# Editing a nanobody against a Tremellomycetes ubiquitin-like protein

The target is a ubiquitin-like domain-containing protein from Tremellomycetes.

Target sequence: MSERGSNPPEEKPKAEEPAADPNTLNIKITNTNNEEVFFKIKRTTKLNKLKSAYADRVGTDVASIRLLFDGHRILDHQTANDLDLEDGDAIEVQLEQVGGY

Starting nanobody, numbered sequentially along the chain: QVQLQESGGGLVQAGGSLRLSCAASGRTVSDTDMGWFRKAPGKEREFVAAISADIVFTYYADSVKGRFAFSRDNAKNTVYLQMNSLKPEDTAVYYCVAAREPVLDLRSAESYDYWGQGTQVTVSS

Backbone model:
């Protein structure tokens, strides 16, 4: 049984935040050094835009990285809805292969 | 249909601050990728800052990081560019911009369909 079904959702911070938008997710991007960057995205956001925002945040070339979810490469036009992402899910970022694996 | 009206420009001493405003009509700022570009005499248009509507993320040119802050006021349908620690090289006409469709490259002027008329910022040394 999932923890969500047995407990009221008091997990979200309360009064000082706007009401939760069910179409908005908090997504964690983790690199191979276990460094984490957090984004808030809409479920309909094309995830190539998330890749571009991550590259900008960490100061790298978007062409030098790829995003993976559940071990599978995220394709340019996929959205959080397409991948059934849930709030708090983690996406992995890896370097693109350029010559020496 | 989409109209952008800048205000808040002027003459300021180096080290000073200004806040630019851009009131939008015809589109909701919370749903729109928006930005600021600037043009100095004899130079190409330069990206200054942009905000993504669907990621909730703000982009800055390296030359302004830490000095400029881009923000939205959804209730007034207005975006702001707070400019601190101004330098003479910040002197330019500043343009508020907006995109018809969500954009991938928020740093590119070609991504934006709607341009304001511009507001002059002059920083004296």
């Amino acid at each position: 049984m999932s923890e969500r079904g047995s407990n009221p959702p008091e997990e979200k911070p309360k009064a000082e935040e706007p009401a939760a938008d069910p179409n908005t997710l908090n997504i964690k991007i983790t690199n191979t050094n276990n460094e984490e960057v957090f984004f808030k995205i809409k479920r309909t956001t094309k995830l190539n835009k998330l890749k571009s925002a991550y590259a900008d945040r960490v100061g790298t070339d978007v062409a030098s990285i790829r995003l993976l979810f559940d071990g599978h490469r995220i394709l340019d036009h996929q959205t959080a809805n397409d991948l059934d992402l849930e709030d708090g899910d983690a996406i992995e970022v890896q370097l693109e292969q350029v010559g020496g694996y | 249909q989409v109209q952008l009206q800048e205000s808040g420009g002027g003459l300021v001493q180096a080290g000073g601050s200004l806040r630019l405003s851009c009131a939008a009509s015809g589109r909701t700022v919370s749903d729109t990728d928006m930005g600021w570009f600037r043009k100095a005499p004899g130079k190409e248009r330069e990206f200054v800052a942009a905000i993504s509507a669907d990621i909730v993320f703000t982009y800055y040119a390296d030359s302004v990081k830490g000095r400029f802050a881009f923000s939205r006021d959804n209730a007034k349908n207005t975006v702001y560019l707070q400019m601190n620690s101004l330098k003479p090289e910040d002197t330019a006409v500043y343009y508020c911009v907006a995109a018809r469709e969500p954009v991938l490259d928020l740093r590119s002027a070609e991504s934006y369909d709607y341009w304001g008329q511009g507001t002059q910022v002059t920083v004296s040394s």

None of these binders has been made or assayed; all structures and outcomes are computed predictions.

1. Is there any binding penalty from p.Asp54Leu, in the binder's CDR2 loop? Yes, a penalty is predicted. Asp54 forms a salt bridge with target Lys49, packs against Lys42 and Lys49, and makes backbone hydrogen bonds to Lys42 and Thr45. The variant has no reliable binding pose. Leucine is similar in shape but uncharged, so the likely cost is the loss of a carboxylate beside two lysines. The starting design remains the baseline.

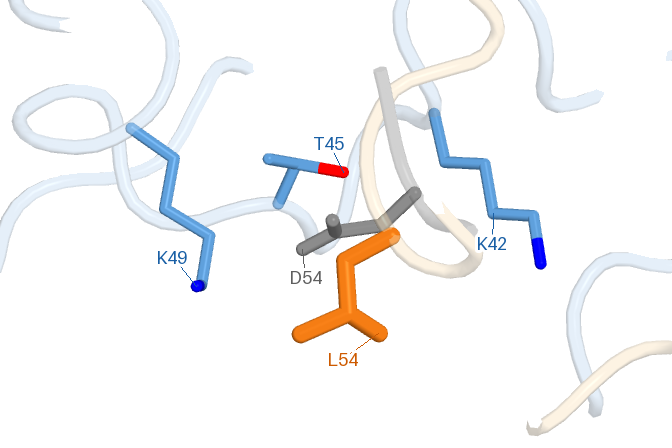
The p.Asp54Leu edit, with the old side chain in gray, the new one in orange, and target Lys42, Thr45 and Lys49 in blue. Dashes in these pictures mark polar contacts in a single prediction; the text counts only contacts that most of the models share.

2. Would p.Ile55Tyr/p.Val56Tyr/p.Tyr59Leu be considered an affinity-maturing change? No, it erodes predicted affinity, and the baseline stays. Within CDR2, Ile55 nestles among target Phe39, Ile41, Thr45, Lys49, Leu50 and Ala53. Binder Val56 grazes target Lys40, and Tyr59 rests on target Ala53 and Asp56. The variant cannot be placed with confidence. Tyrosine may be too bulky for the largely nonpolar niche around Ile55, though any of the three edits could be responsible.

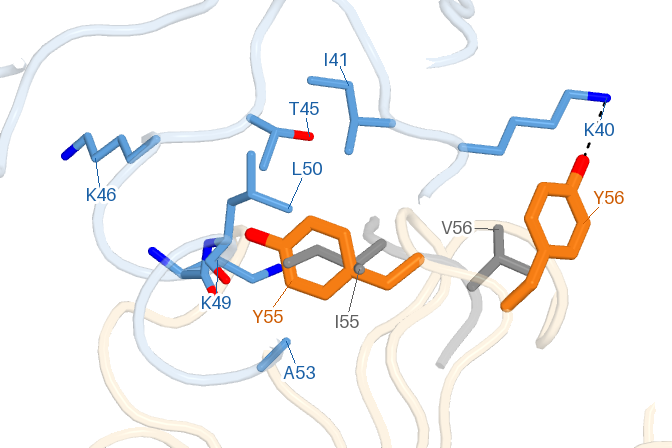
The p.Ile55Tyr/p.Val56Tyr edits beside target Lys40, Ile41, Thr45, Lys49, Leu50 and Ala53.

3. If we swap in the p.Ser52Phe variant, does the binder hold onto the target any differently? Yes, it is predicted to lose hold. The binder's Ser52, in CDR2, hydrogen-bonds to target Lys49. Phenylalanine replaces that small polar group with a large ring, and no dependable pose emerges. In this baseline, the lost bond or crowding by the ring could explain the result. The edit is set aside.

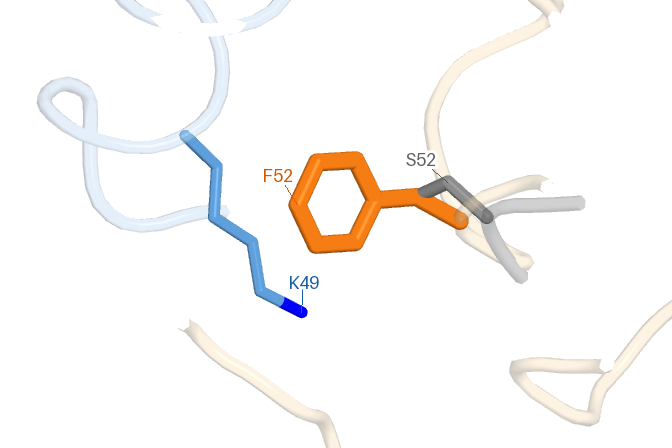
The p.Ser52Phe edit next to target Lys49.

4. Does p.Ser52Gln/p.Leu104Thr strengthen binding to the target? No, predicted binding gets weaker, so neither edit is kept. Binder Ser52 bonds to target Lys49, while Leu104 in CDR3 lies against target Asn48 and Lys49. The new contacts are uncertain. Glutamine may be too long to reproduce serine's bond, and threonine offers less nonpolar surface than leucine, but this step cannot separate the two effects.

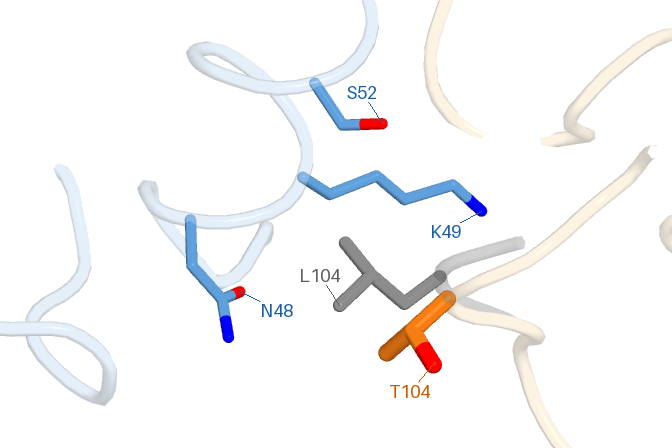
The p.Leu104Thr edit, laid onto the baseline pose, with target Asn48, Lys49 and Ser52.

5. In the computational model, does p.Asp33Glu/p.Pro102Gln/p.Leu106Ile tighten or loosen the complex? It loosens the modelled complex, and the baseline stands. Asp33 in CDR1 forms a salt bridge with target Lys49, which CDR3 residues Pro102 and Leu106 only brush. The variant finds no convincing pose. Glutamate keeps the charge, but its extra carbon could misplace it; replacing proline could also make CDR3 less rigid.

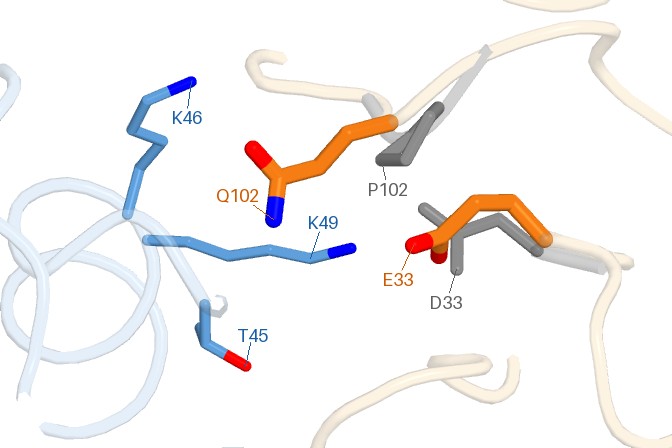
The p.Asp33Glu/p.Pro102Gln edits, laid onto the baseline pose, with target Thr45, Lys46 and Lys49.

6. Does p.Phe57Gly carry any binding penalty? None; the prediction is a bonus, and this variant becomes the baseline. Phe57 in CDR2 lies against target Phe39, Ala53, Asp56 and Arg57, whereas glycine makes no lasting contact. Binder Tyr59 also loses its packing on target Ala53 and Asp56, while binder Asp54 gains packing on target Thr45. These contacts do not readily explain the gain. Perhaps removing the ring, or adding backbone freedom, lets the loop settle more comfortably.

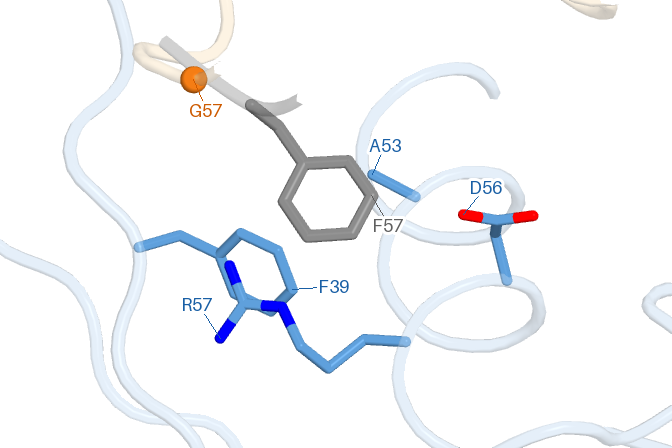
The p.Phe57Gly edit facing target Phe39, Ala53, Asp56 and Arg57.

7. Would p.Asp31Gln count as affinity-maturing? No, it sharply erodes predicted affinity. Asp31 in CDR1 forms a salt bridge with target Lys42, and with glutamine there the binder has no trustworthy placement. An amide can hydrogen-bond but cannot balance a lysine's charge. Because this edit comes alone, it suggests that the negative charge at position 31 matters. The baseline keeps its aspartate.

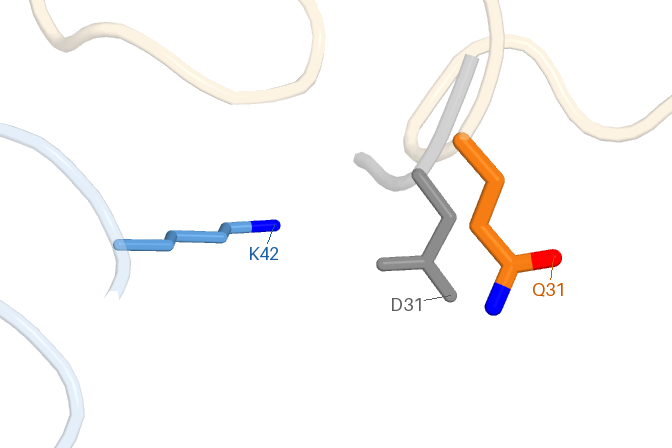
The p.Asp31Gln edit beside target Lys42.

8. If we swap in p.Asp54Tyr/p.Tyr59Phe/p.Arg107Gly, does the binder hold on any differently? Yes, its predicted hold is far weaker, and the edits are dropped. Binder Asp54 engages target Lys42, Thr45 and Lys49, and Arg107 in CDR3 pairs with target Asp56. Binder Tyr59 now only skims the target helix. No clear pose remains after the edits. Removing two salt-bridging side chains seems more costly than removing tyrosine's hydroxyl, though their shares are unknown.

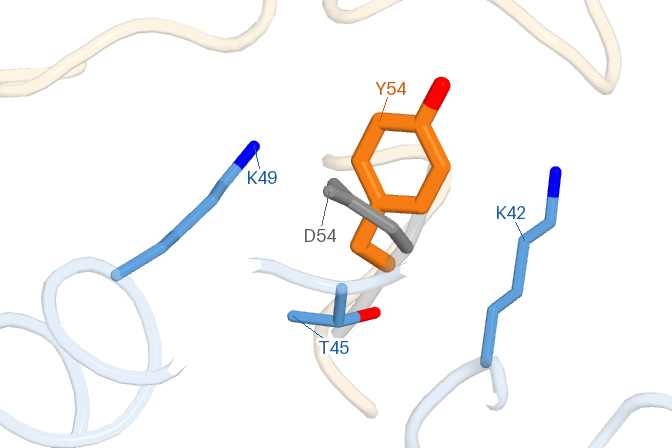
The p.Asp54Tyr edit, laid onto the baseline pose, with target Lys42, Thr45 and Lys49.

9. Does p.Ser52Phe/p.Pro102Ser strengthen binding? Yes, it strengthens predicted binding, and both edits join the baseline. Binder position 52 trades its hydrogen bond to target Lys49 for packing, plausibly along the lysine's hydrocarbon stem. Ser102, like the proline, hardly reaches that lysine. Binder Asp54 adds a hydrogen bond to target Thr45, Tyr59 returns to target Ala53 and Asp56, and Leu104 stops packing on target Lys49. The same phenylalanine is unfavorable in step 3, so its value seems to depend on Gly57, Ser102 or both.

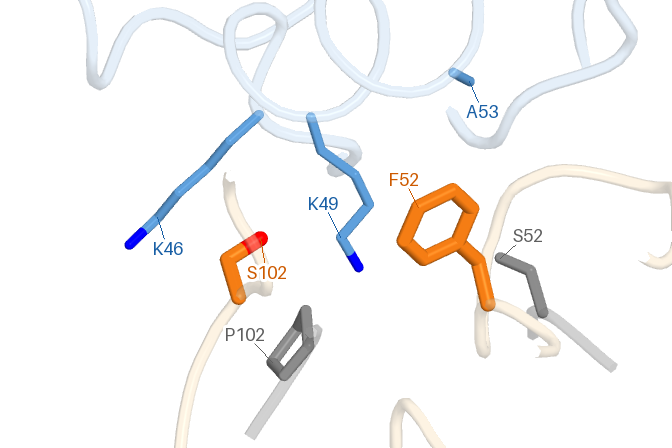
The p.Ser52Phe/p.Pro102Ser edits with target Lys46, Lys49 and Ala53.

10. In the model, does p.Phe52Arg/p.Asp105Asn/p.Arg107Leu tighten or loosen the complex? It greatly loosens the modelled complex, so the baseline is retained. Binder Phe52 leans on target Lys49, Asp105 lightly meets the target's Ser52, and Arg107 bridges to target Asp56. The variant's pose is unresolved. Arginine at 52 would bring positive charge next to a lysine, while leucine at 107 cannot form a salt bridge; both may contribute.

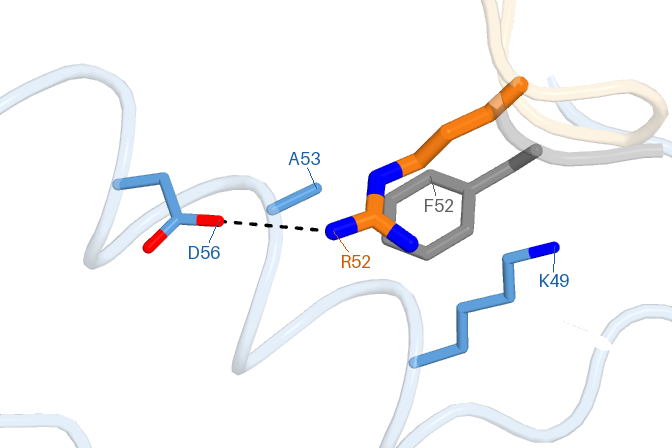
The p.Phe52Arg edit near target Lys49, Ala53 and Asp56.

11. Any binding penalty from p.Asp54Gln? Yes, a large one is predicted. Binder Asp54 now has an extra hydrogen bond to target Thr45 alongside its backbone bonds, packing and salt bridge to Lys49. Glutamine is polar, but longer and neutral, and gives no reliable pose. Together with step 1, this suggests that the site needs aspartate's charge, perhaps also its short reach. Asp54 stays.

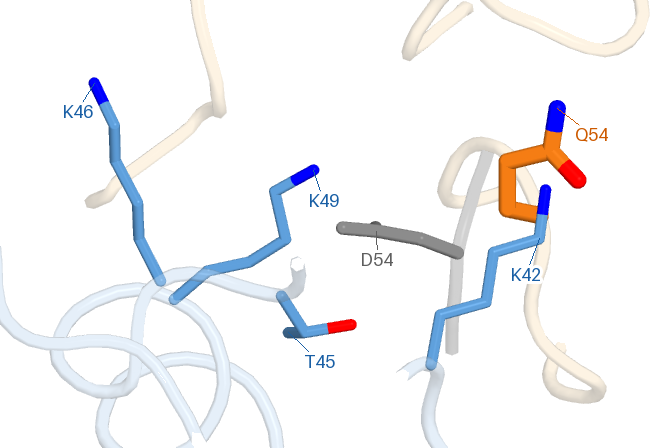
The p.Asp54Gln edit, laid onto the baseline pose, with target Lys42, Thr45, Lys46 and Lys49.

12. Would p.Asp33Glu/p.Asp54Phe/p.Tyr59Ile be an affinity-maturing change? No, predicted affinity falls steeply, and nothing is carried forward. Both binder aspartates pair with target Lys49, while Tyr59 covers target Ala53 and Asp56. The variant cannot be positioned with any certainty. Losing Asp54 is a likely cause, given steps 1 and 11, but lengthening the other acid and removing the tyrosine ring may add to the cost.

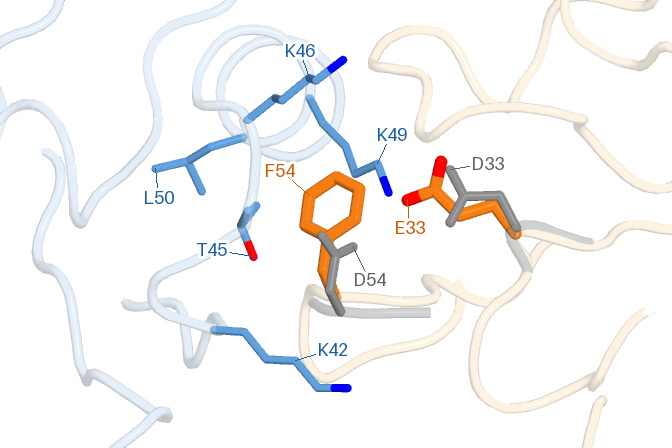
The p.Asp33Glu/p.Asp54Phe edits, laid onto the baseline pose, with target Lys42, Thr45, Lys46, Lys49 and Leu50.

13. With p.Phe52Pro/p.Asp54Ser swapped in, does the binder hold onto the target any differently? Yes, it loses much of its predicted hold. The edits remove the ring lying against target Lys49 and the carboxylate paired with it, leaving the pose in doubt. Serine is small and polar but lacks the charge, and proline may distort the CDR2 backbone. The baseline is unchanged.

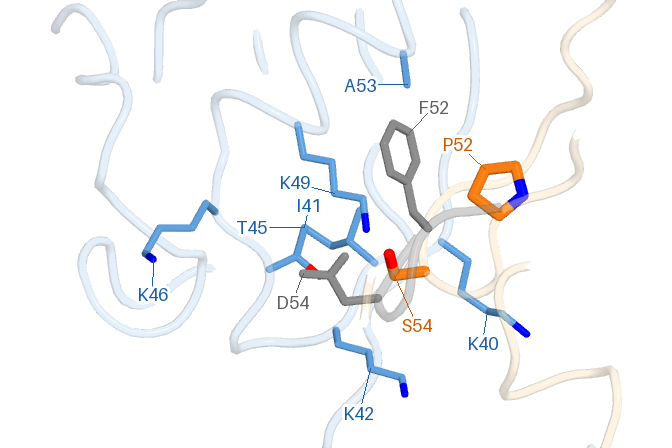
The p.Phe52Pro/p.Asp54Ser edits among target residues including Lys42, Thr45, Lys49 and Ala53.

14. Does p.Tyr59Arg/p.Leu104Ser/p.Arg107Lys strengthen binding? No, computed binding gets weaker, and the edits are discarded. Where binder Tyr59 packs against target Ala53 and Asp56, arginine puts a positive charge near target Arg57. Binder Ser104 keeps leucine's backbone hydrogen bond to target Ser52 but loses its packing on Asn48. Binder Lys107 preserves the salt bridge to target Asp56 and also packs against it. Repulsion and lost packing therefore seem the likelier causes.

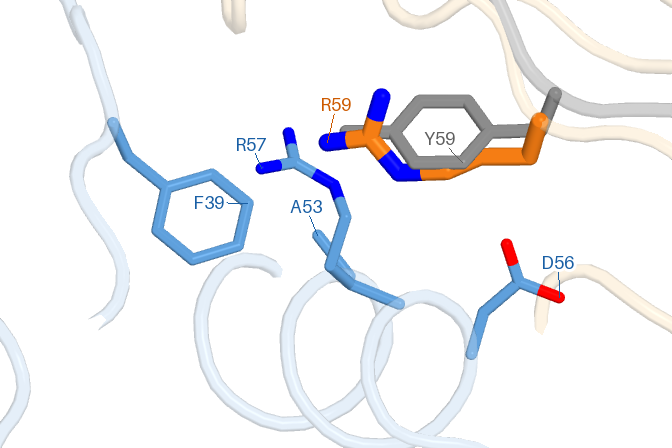
The p.Tyr59Arg edit facing target Phe39, Ala53, Asp56 and Arg57.

15. In the model, does p.Ala53Ser tighten or loosen the complex? Neither; modelled binding is about the same. The binder's Ala53, in CDR2, makes only glancing contact with target Lys42, and so does serine. The added hydroxyl apparently finds no useful partner in this pose, and the baseline keeps alanine.

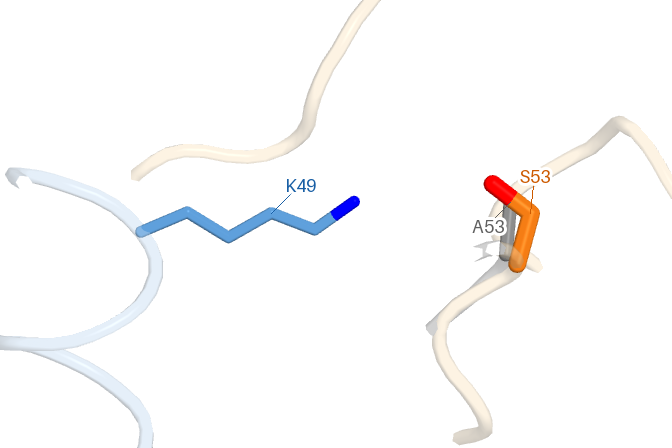
The p.Ala53Ser edit, shown with target Lys49.

16. Is there any binding penalty from p.Ala53Ser/p.Gly57Ile/p.Leu106Tyr? None; a large bonus is predicted, and all three edits enter the baseline. Binder Ser53 makes a backbone hydrogen bond to target Lys42, and Ile57 just reaches target Phe39 and Arg57, where glycine has no steady contact. Binder Tyr106 replaces leucine's packing on target Asp56 with a hydrogen bond, a natural match for a carboxylate. The pose also shifts. Binder Asp31 regains its salt bridge to target Lys42, which has lapsed in the preceding baseline, while Val103 gains a backbone bond and Leu104 gains packing, both with target Lys49. In exchange, binder Asp54 loses packing on target Lys42 and its extra bond to Thr45, and Tyr59 leaves target Ala53. Since p.Ala53Ser alone is neutral, the gain probably needs one or both of the other edits.

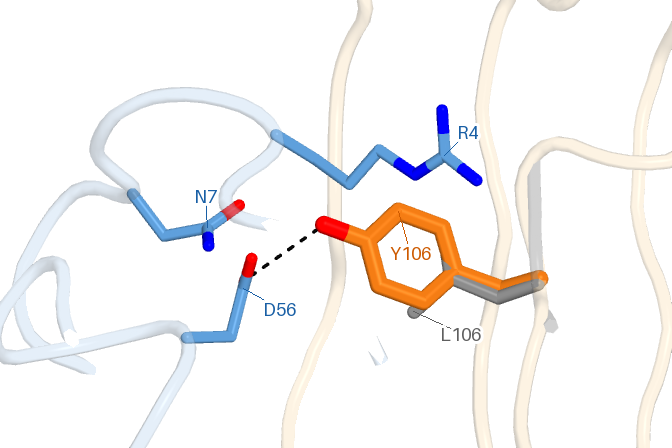
The p.Leu106Tyr edit, with the old binder laid onto the new pose, near target Arg4, Asn7 and Asp56.

17. Would p.Ile55Asp be considered affinity-maturing? No, it severely erodes predicted affinity, and Ile55 stays. This binder residue packs against target Ile41, Thr45 and Lys49, and the aspartate variant has no credible pose. An acid might look attractive among so many lysines, but here it probably forces a charge away from water and removes useful nonpolar packing.

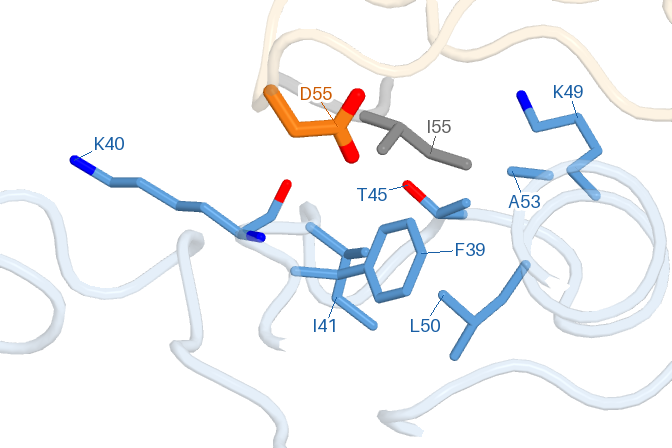
The p.Ile55Asp edit among target residues including Phe39, Ile41, Thr45, Lys49, Leu50 and Ala53.

The best design overall is the baseline from step 16. It carries p.Ser52Phe/p.Ala53Ser/p.Phe57Ile/p.Pro102Ser/p.Leu106Tyr relative to the start, has a confidently modelled interface, and is predicted to bind far better.

Final nanobody: QVQLQESGGGLVQAGGSLRLSCAASGRTVSDTDMGWFRKAPGKEREFVAAIFSDIVITYYADSVKGRFAFSRDNAKNTVYLQMNSLKPEDTAVYYCVAARESVLDYRSAESYDYWGQGTQVTVSS

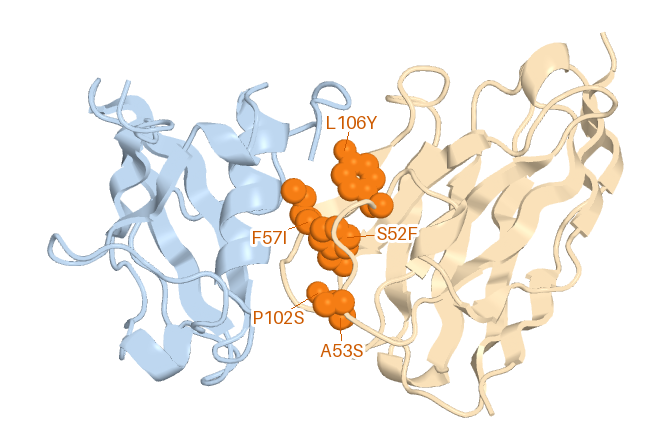
The final complex, with the target in pale blue, the binder in pale orange, and the side chains that differ from the start as orange spheres.

The predictions favor a binder that surrounds the target's Lys49 and Lys42. In the final model, Lys49, on the helix, receives salt bridges from binder Asp33 and Asp54, hydrogen bonds from Ser102 and the Val103 backbone, and packing from Phe52, Asp54, Ile55 and Leu104. Target Lys42, on a strand, pairs with binder Asp31 and makes backbone hydrogen bonds with Ser30, Ser53 and Asp54. Binder Val56 extends the backbone pairing to target Lys40, while Tyr106 bonds to target Asp56 farther along the helix.

Single edits give the clearest support for aspartate at binder positions 31 and 54 and for a nonpolar side chain such as isoleucine at 55. An aromatic ring at 52 and hydroxyl-bearing side chains at 102 and 106 are favored in combination, with their separate contributions unresolved. Position 57 appears to need little contact, since both glycine and isoleucine occur in improved designs. The predictions argue against neutralizing Asp31 or Asp54 and against putting an acid at 55. Less certainly, because the evidence comes from combined edits, they favor keeping positive charge out of binder positions 52 and 59, which face the target's Lys49 and Arg57.